Client: The target is a TPR repeat family protein from Orientia tsutsugamushi.

Target sequence: MAVAYYAKGISLCELWQHQKAIKHYGAAIQYNPNDADFYISKGISLYELGQHQEAIDLFRNWLR

Starting nanobody, numbered sequentially along the chain: QVQLQESGGGLVQPGGSLRLSCAASGFTLSTSHMSWVRQAPGEGREWVSTIARRTGRAYYADSVEGRFTIARDNVKNTLYLLMDSLKSDDTAVYYCARVSGSGDEPGKTYWGQGTQVTVSS

Predicted structure:
Amino acid sequence: MAVAYYAKGISLCELWQHQKAIKHYGAAIQYNPNDADFYISKGISLYELGQHQEAIDLFRNWLR
Amino acid sequence: QVQLQESGGGLVQPGGSLRLSCAASGFTLSTSHMSWVRQAPGEGREWVSTIARRTGRAYYADSVEGRFTIARDNVKNTLYLLMDSLKSDDTAVYYCARVSGSGDEPGKTYWGQGTQVTVSS
């Protein structure tokens, strides 16, 4: 389940639909909260939307 | 097999510059998010920078933005960290890391062995 949400988030990101991508990455995190890739990918979409502080926080969570 | 090999660290004076390299094998750099992470003695790991897969957009921690540049050379399959205006607070072991991309199973991060950067007067 987590991989499916993540894959959809990637496709939405490639279509420049970052707000929707964030939602799907968030769903992936709910199913598997320990996968660093989900946090990095969500952070990138947040950064592209101008939400830089939130993005930086997610990049740091990757290291926990 | 995925391998990452860092080089280019050393001793440098404050205000100096270094270029770190991370030679990658077993995958193509542009298919993965690639990061630099550093760890000073007795401290936790600190995220430094990430370059996004495909697009190559770069992201930086506040502490290094404006001084460090992450770059990749897809021909040599090598990741770089160009460090300018170095300060004593930048002293750490620097690691490059491959964060799982669309071509890999989630949950696996690959790390290099690290390269030491020491900034002292």

Consultant: Every structure and binding outcome here is a computed prediction, not a measurement.

Client: What does T109→V, in the binder's CDR3, do?

Consultant: It is predicted to be neutral, so the parent sequence stays. Threonine and valine are similar in shape and both rest against target W62, which suggests the hydroxyl adds little here.

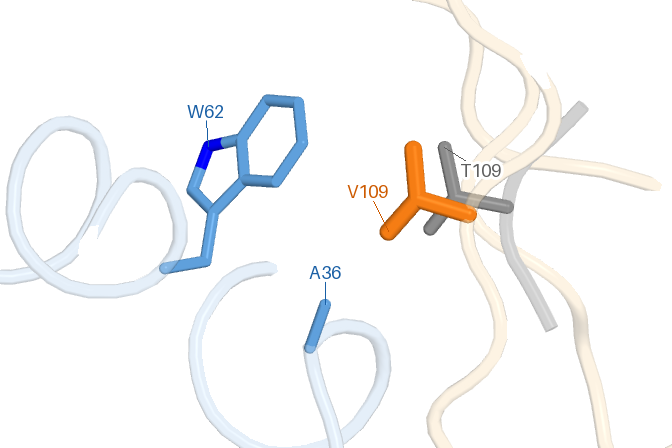
T109→V with target A36 and W62, the old side chain in gray, the new in orange and target residues in blue. Here and below, any dashes link polar atoms that lie close in one sampled model; a bond that most other predictions lack is treated as absent in the text.

Client: And H33→Y in CDR1 together with R54→N in CDR2?

Consultant: Predicted affinity is about the same, and neither is kept. Binder H33 lies against target I40 and I44, whereas tyrosine meets I10 and I44. Binder position 54 only grazes target E14 with either side chain, and binder W47 loses target I56.

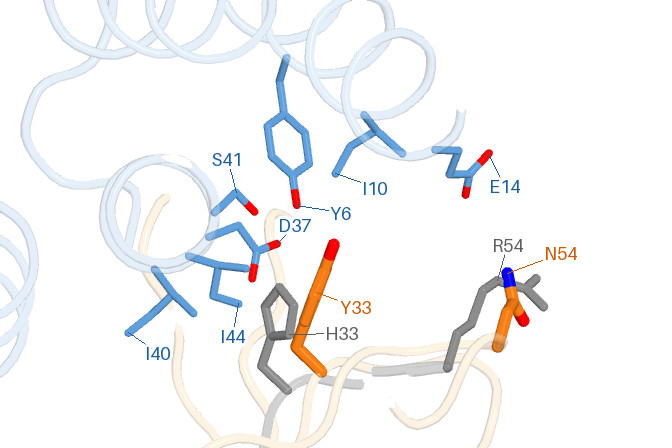
H33→Y and R54→N with target residues including I10, E14, I40 and I44.

Client: What about H33→Y alone?

Consultant: This too is predicted to be neutral and is not kept. The tyrosine holds target I44 but gives up I40, and binder W47 again loses target I56. Gains elsewhere may compensate, including a salt bridge from binder R53 to target E14.

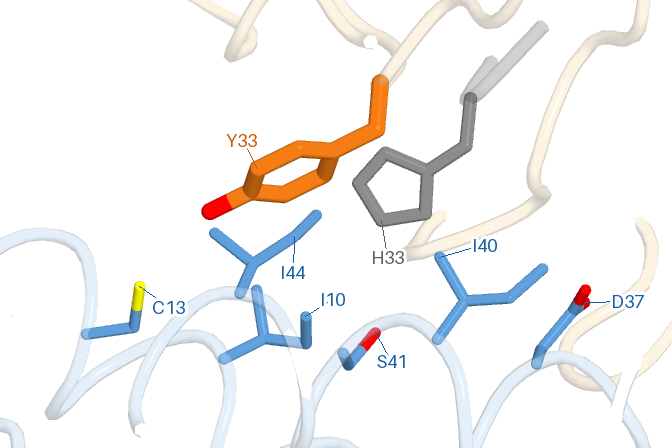
H33→Y with target residues including D37, I40, S41 and I44.

Client: How does S32→D in CDR1 fare?

Consultant: It gives a far better predicted binder, which becomes the parent sequence. Neither serine nor aspartate has a lasting contact with the target, so direct contacts don't explain the gain. Elsewhere, binder W47 meets target Y47, binder D62 hydrogen-bonds to target H52, and the backbones of binder G107 and target A36 pair, while binder W111 leaves target W62. The aspartate may act indirectly, through loop shape or charge.

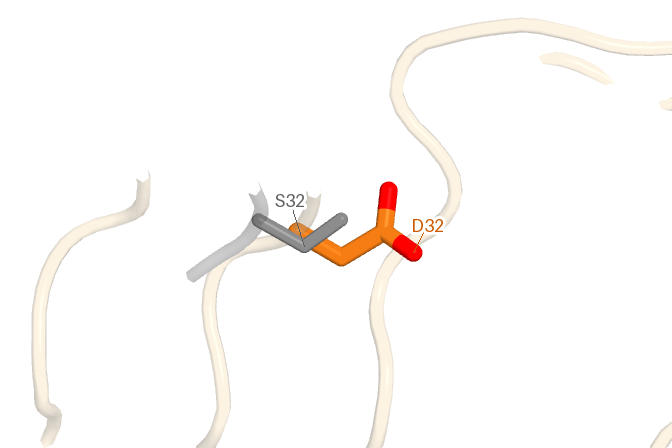
S32→D, with no target residue near enough to draw.

Client: What happens with R57→K in CDR2 plus V99→H in CDR3?

Consultant: Predicted affinity is far lower, and both are dropped. In the parent sequence, binder R57 forms a salt bridge with target E48, and binder V99 nestles among target A36, D37, I40 and W62. The variant cannot be placed reliably on the target. A larger, polar histidine plausibly fits that mostly nonpolar site badly, though this trial doesn't separate the replacements.

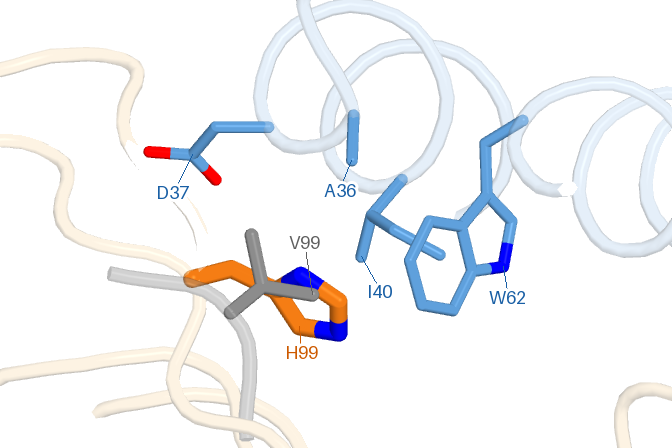
V99→H with target A36, D37, I40 and W62.

Client: And T50→L in CDR2?

Consultant: It is predicted to be deleterious, so the parent sequence stands. Threonine only brushes target I40 and I44, while leucine packs against both. However, binder W47 and Y60 lose their contacts with target Y47, and binder D62 loses its hydrogen bond to target H52. In this background, the extra packing seems to come at the expense of neighboring contacts.

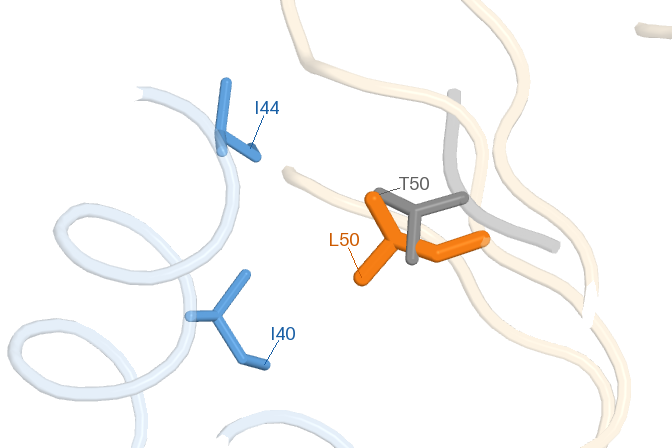
T50→L with target I40 and I44.

Client: What does S100→Y in CDR3 give?

Consultant: A poorer predicted binder, which is set aside. Either side chain hardly reaches target D37, so the ring adds no real contact. Binder W47 and Y60 let go of target Y47, suggesting that the added bulk disturbs how the nanobody sits.

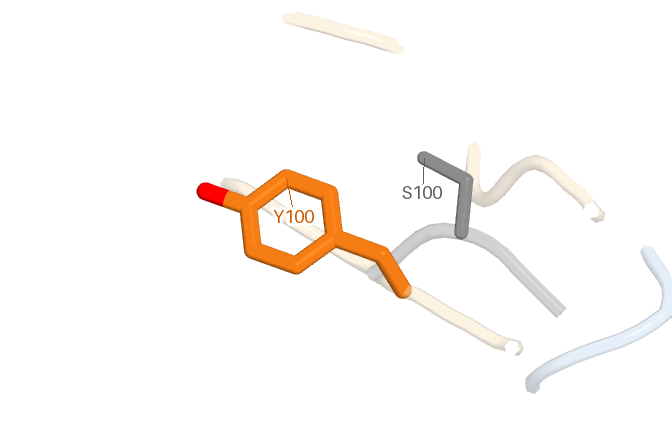
S100→Y, with no target residue close enough to show.

Client: How about H33→S in CDR1?

Consultant: Predicted affinity is much lower, and histidine stays. In the parent sequence, binder H33 lies against target I40 and I44 and hydrogen-bonds to target S41. With serine, no dependable binding arrangement emerges. It is probably too short to cover the isoleucines, one of which tyrosine could still reach.

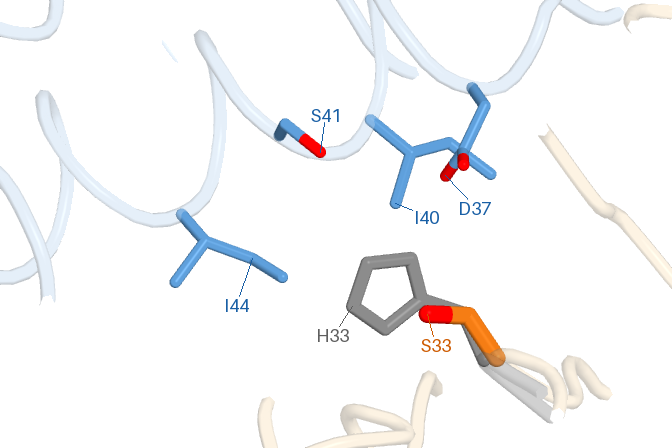
H33→S with target D37, I40, S41 and I44.

Client: What comes of R53→N in CDR2 with G107→K in CDR3?

Consultant: The pair is predicted to be strongly deleterious and is discarded. Beforehand, binder R53 hydrogen-bonds to target Y6 and forms a salt bridge with target D37, while binder G107 bonds backbone to backbone with target A36. Afterward, the binder's placement is too uncertain to read contacts from. Asparagine lacks arginine's charge and reach, and lysine may crowd a close backbone approach. Either could be responsible.

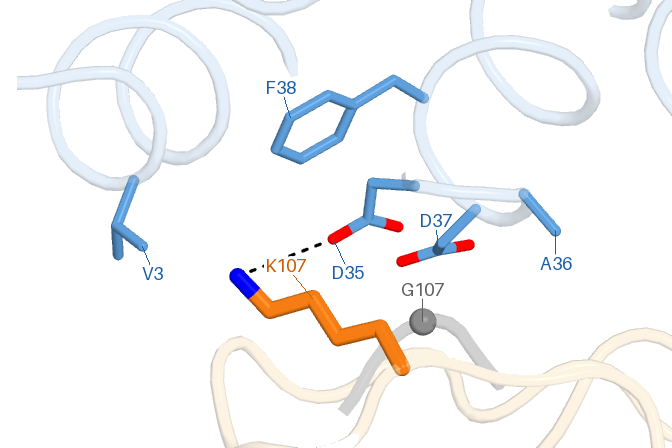
G107→K with target V3, D35, A36, D37 and F38.

Client: And R54→N with Y59→T, both in CDR2?

Consultant: This is a poorer predicted binder, so neither carries forward. Binder position 54 has no stable contact either way. Binder Y59 spans target I44, Y47 and E48 and hydrogen-bonds to E48, whereas threonine retains only target Y47. Losing the long aromatic side chain is the likelier cause, although it isn't isolated.

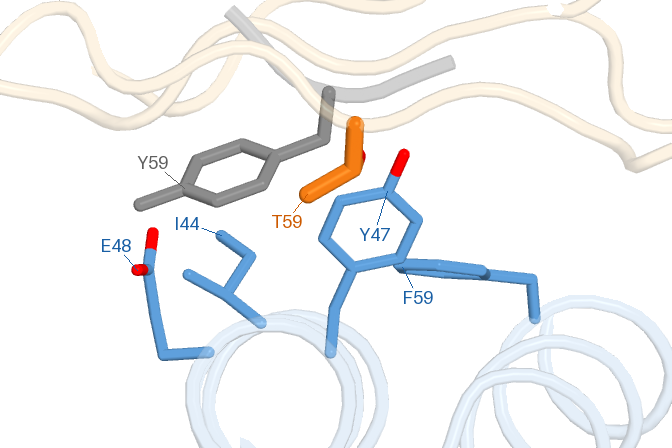
Y59→T with target I44, Y47, E48 and F59.

Client: What about R57→K in CDR2 with S100→T in CDR3?

Consultant: Predicted affinity is higher, and both join the parent sequence. Lysine preserves the salt bridge to target E48 and also packs against it. Threonine, like serine, only skims target D37. Nearby, binder S102 gains packing with target Y6 and hydrogen bonds to target D35 and D37, although binder H33 loses its bond to target S41. A better-seated CDR3 may contribute, but neither replacement can take the credit alone.

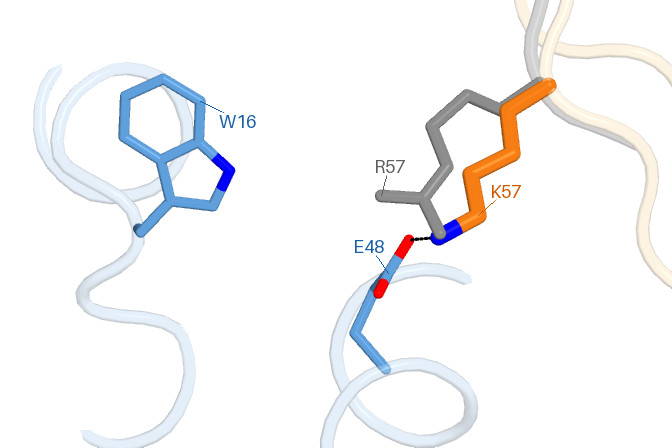
R57→K with target W16 and E48.

Client: What is the result of H33→F in CDR1?

Consultant: It makes a far poorer predicted binder and is not kept. Histidine here contacts target I40, while phenylalanine reaches D37, I40 and I44. Yet binder S102 loses its hydrogen bonds to target D35 and D37. A wholly nonpolar ring may be unwelcome beside that acidic patch. Tyrosine, tolerated in an earlier parent sequence, has a polar group, as histidine does.

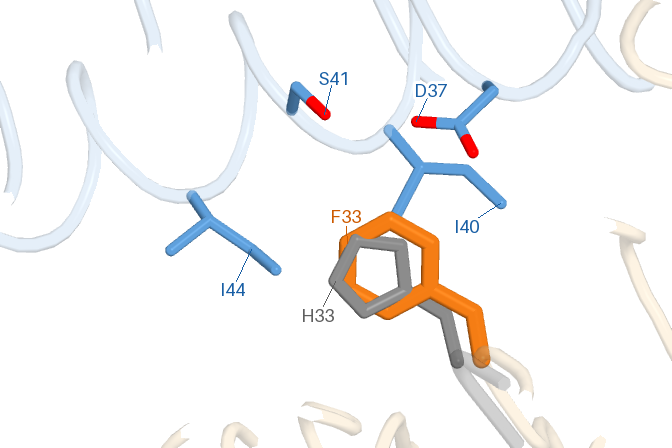
H33→F with target D37, I40, S41 and I44.

Client: And A97→F, at the base of CDR3?

Consultant: Predicted affinity falls sharply, so alanine remains. Alanine touches target W62, and phenylalanine touches both W62 and I40. But binder V37 and V99 lose their hold on target W62, so the large ring probably crowds a site that its neighbors already fill.

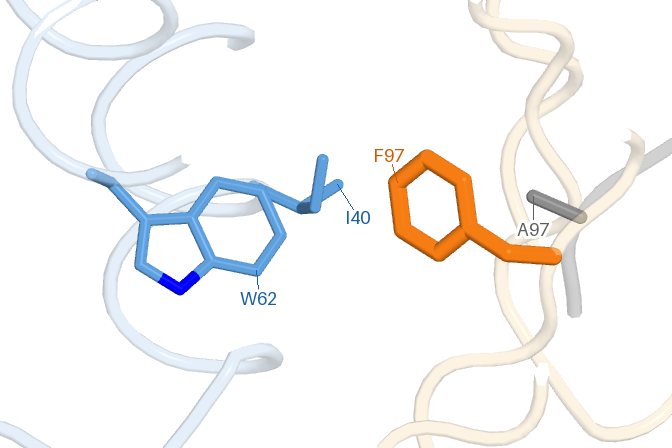
A97→F with target I40 and W62.

Client: How do Y59→M in CDR2 and G107→W in CDR3 do together?

Consultant: They are predicted to be highly deleterious, and the parent sequence is unchanged. Methionine keeps target I44 and Y47 and adds target F59, but loses the hydrogen bond to E48. Tryptophan trades glycine's backbone bonds with target D35 and A36 for packing against target V3 and Y6. The binder shifts, and its D62 parts from target H52. The new nonpolar contacts apparently can't make up for the lost hydrogen bonds, though each replacement's share is unknown.

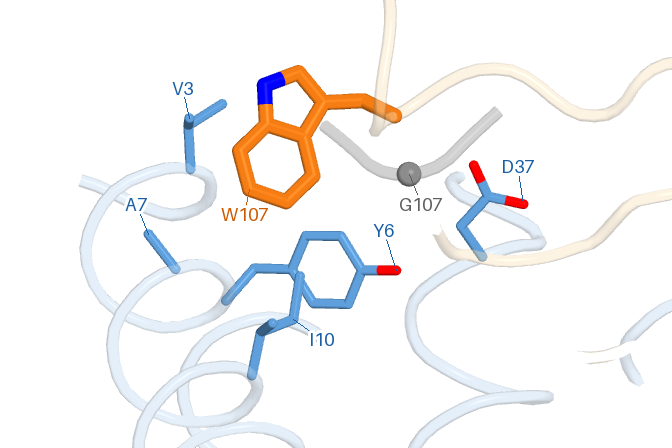
G107→W, with the old binder overlaid on the new pose, beside target V3, Y6, A7, I10 and D37.

Client: What does T50→L in CDR2 do on the current parent sequence?

Consultant: Here it is predicted to be beneficial, and it is kept. Where threonine grazes target I40 and I44, leucine settles against target I44 and F59. Binder R54 gains target I10, while binder R53 loses target Y6 and D37 and binder A97 loses target W62. Unlike in the earlier trial, the contacts with target Y47 and H52 survive. The two backgrounds differ only by R57→K and S100→T, which may let leucine fit this hydrophobic patch without unseating its neighbors.

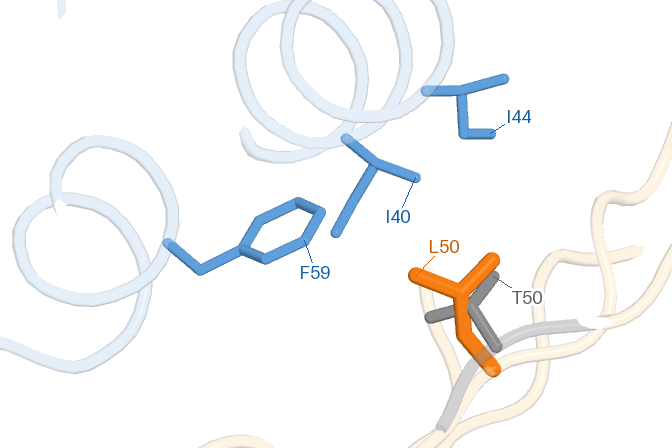
T50→L with target I40, I44 and F59.

Client: And P106→N in CDR3?

Consultant: Predicted affinity is essentially unchanged, so proline stays. Both residues lie against target D35, and asparagine adds a hydrogen bond to target N32. That bond may merely replace one with water, or be offset by the loss of proline's rigidity.

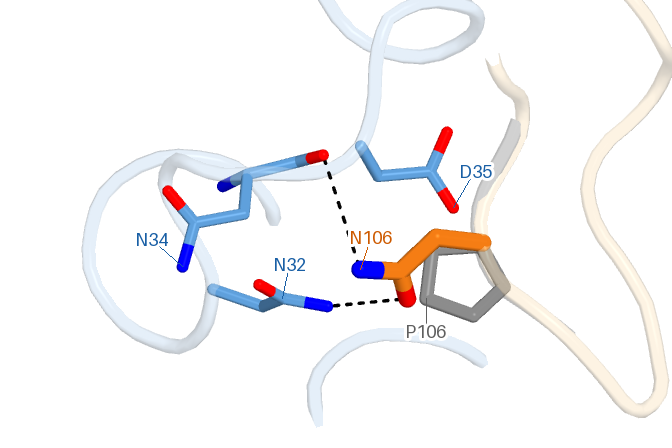
P106→N with target N32, N34 and D35.

Client: Which design is best overall?

Consultant: The one carrying S32→D, T50→L, R57→K and S100→T. It is a far better predicted binder than the start, and its interface is modelled with confidence.

Final sequence: QVQLQESGGGLVQPGGSLRLSCAASGFTLSTDHMSWVRQAPGEGREWVSLIARRTGKAYYADSVEGRFTIARDNVKNTLYLLMDSLKSDDTAVYYCARVTGSGDEPGKTYWGQGTQVTVSS

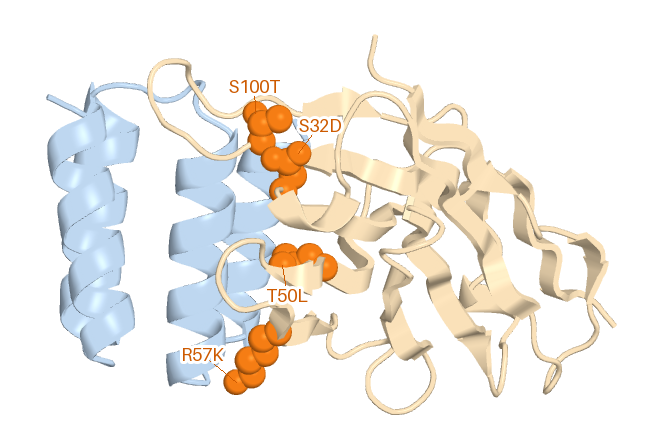
The whole final complex, with the target pale blue, the binder pale orange and side chains that differ from the start as orange spheres.

Client: So what does this target want from a binder?

Consultant: The predictions favor well-fitted hydrophobic cover for its helices. Binder V37, V99 and W111 gather around target W62 and L63, while binder W47, L50 and Y59 cover target I44, Y47, I56 and F59. Leucine at binder position 50 is favored only in the background with K57 and T100.

They also favor polar partners around that core. Target E48 takes a positive charge from binder position 57 and a hydrogen bond from binder Y59, and target H52 pairs with binder D62. The small binder residues S102 and G107 hydrogen-bond along target D35 to D37. Binder position 33 appears to suit a ring with a polar group, and aspartate is favored at binder position 32 despite having no steady contact.

In the binder, the predictions argue against serine or phenylalanine at 33 and bulky rings at 97 or 100. Replacing Y59, V99 or G107 also looks risky, though that evidence comes only from paired replacements. Extra packing seems to pay off only when the contacts around target Y47, H52 and the acidic patch largely hold.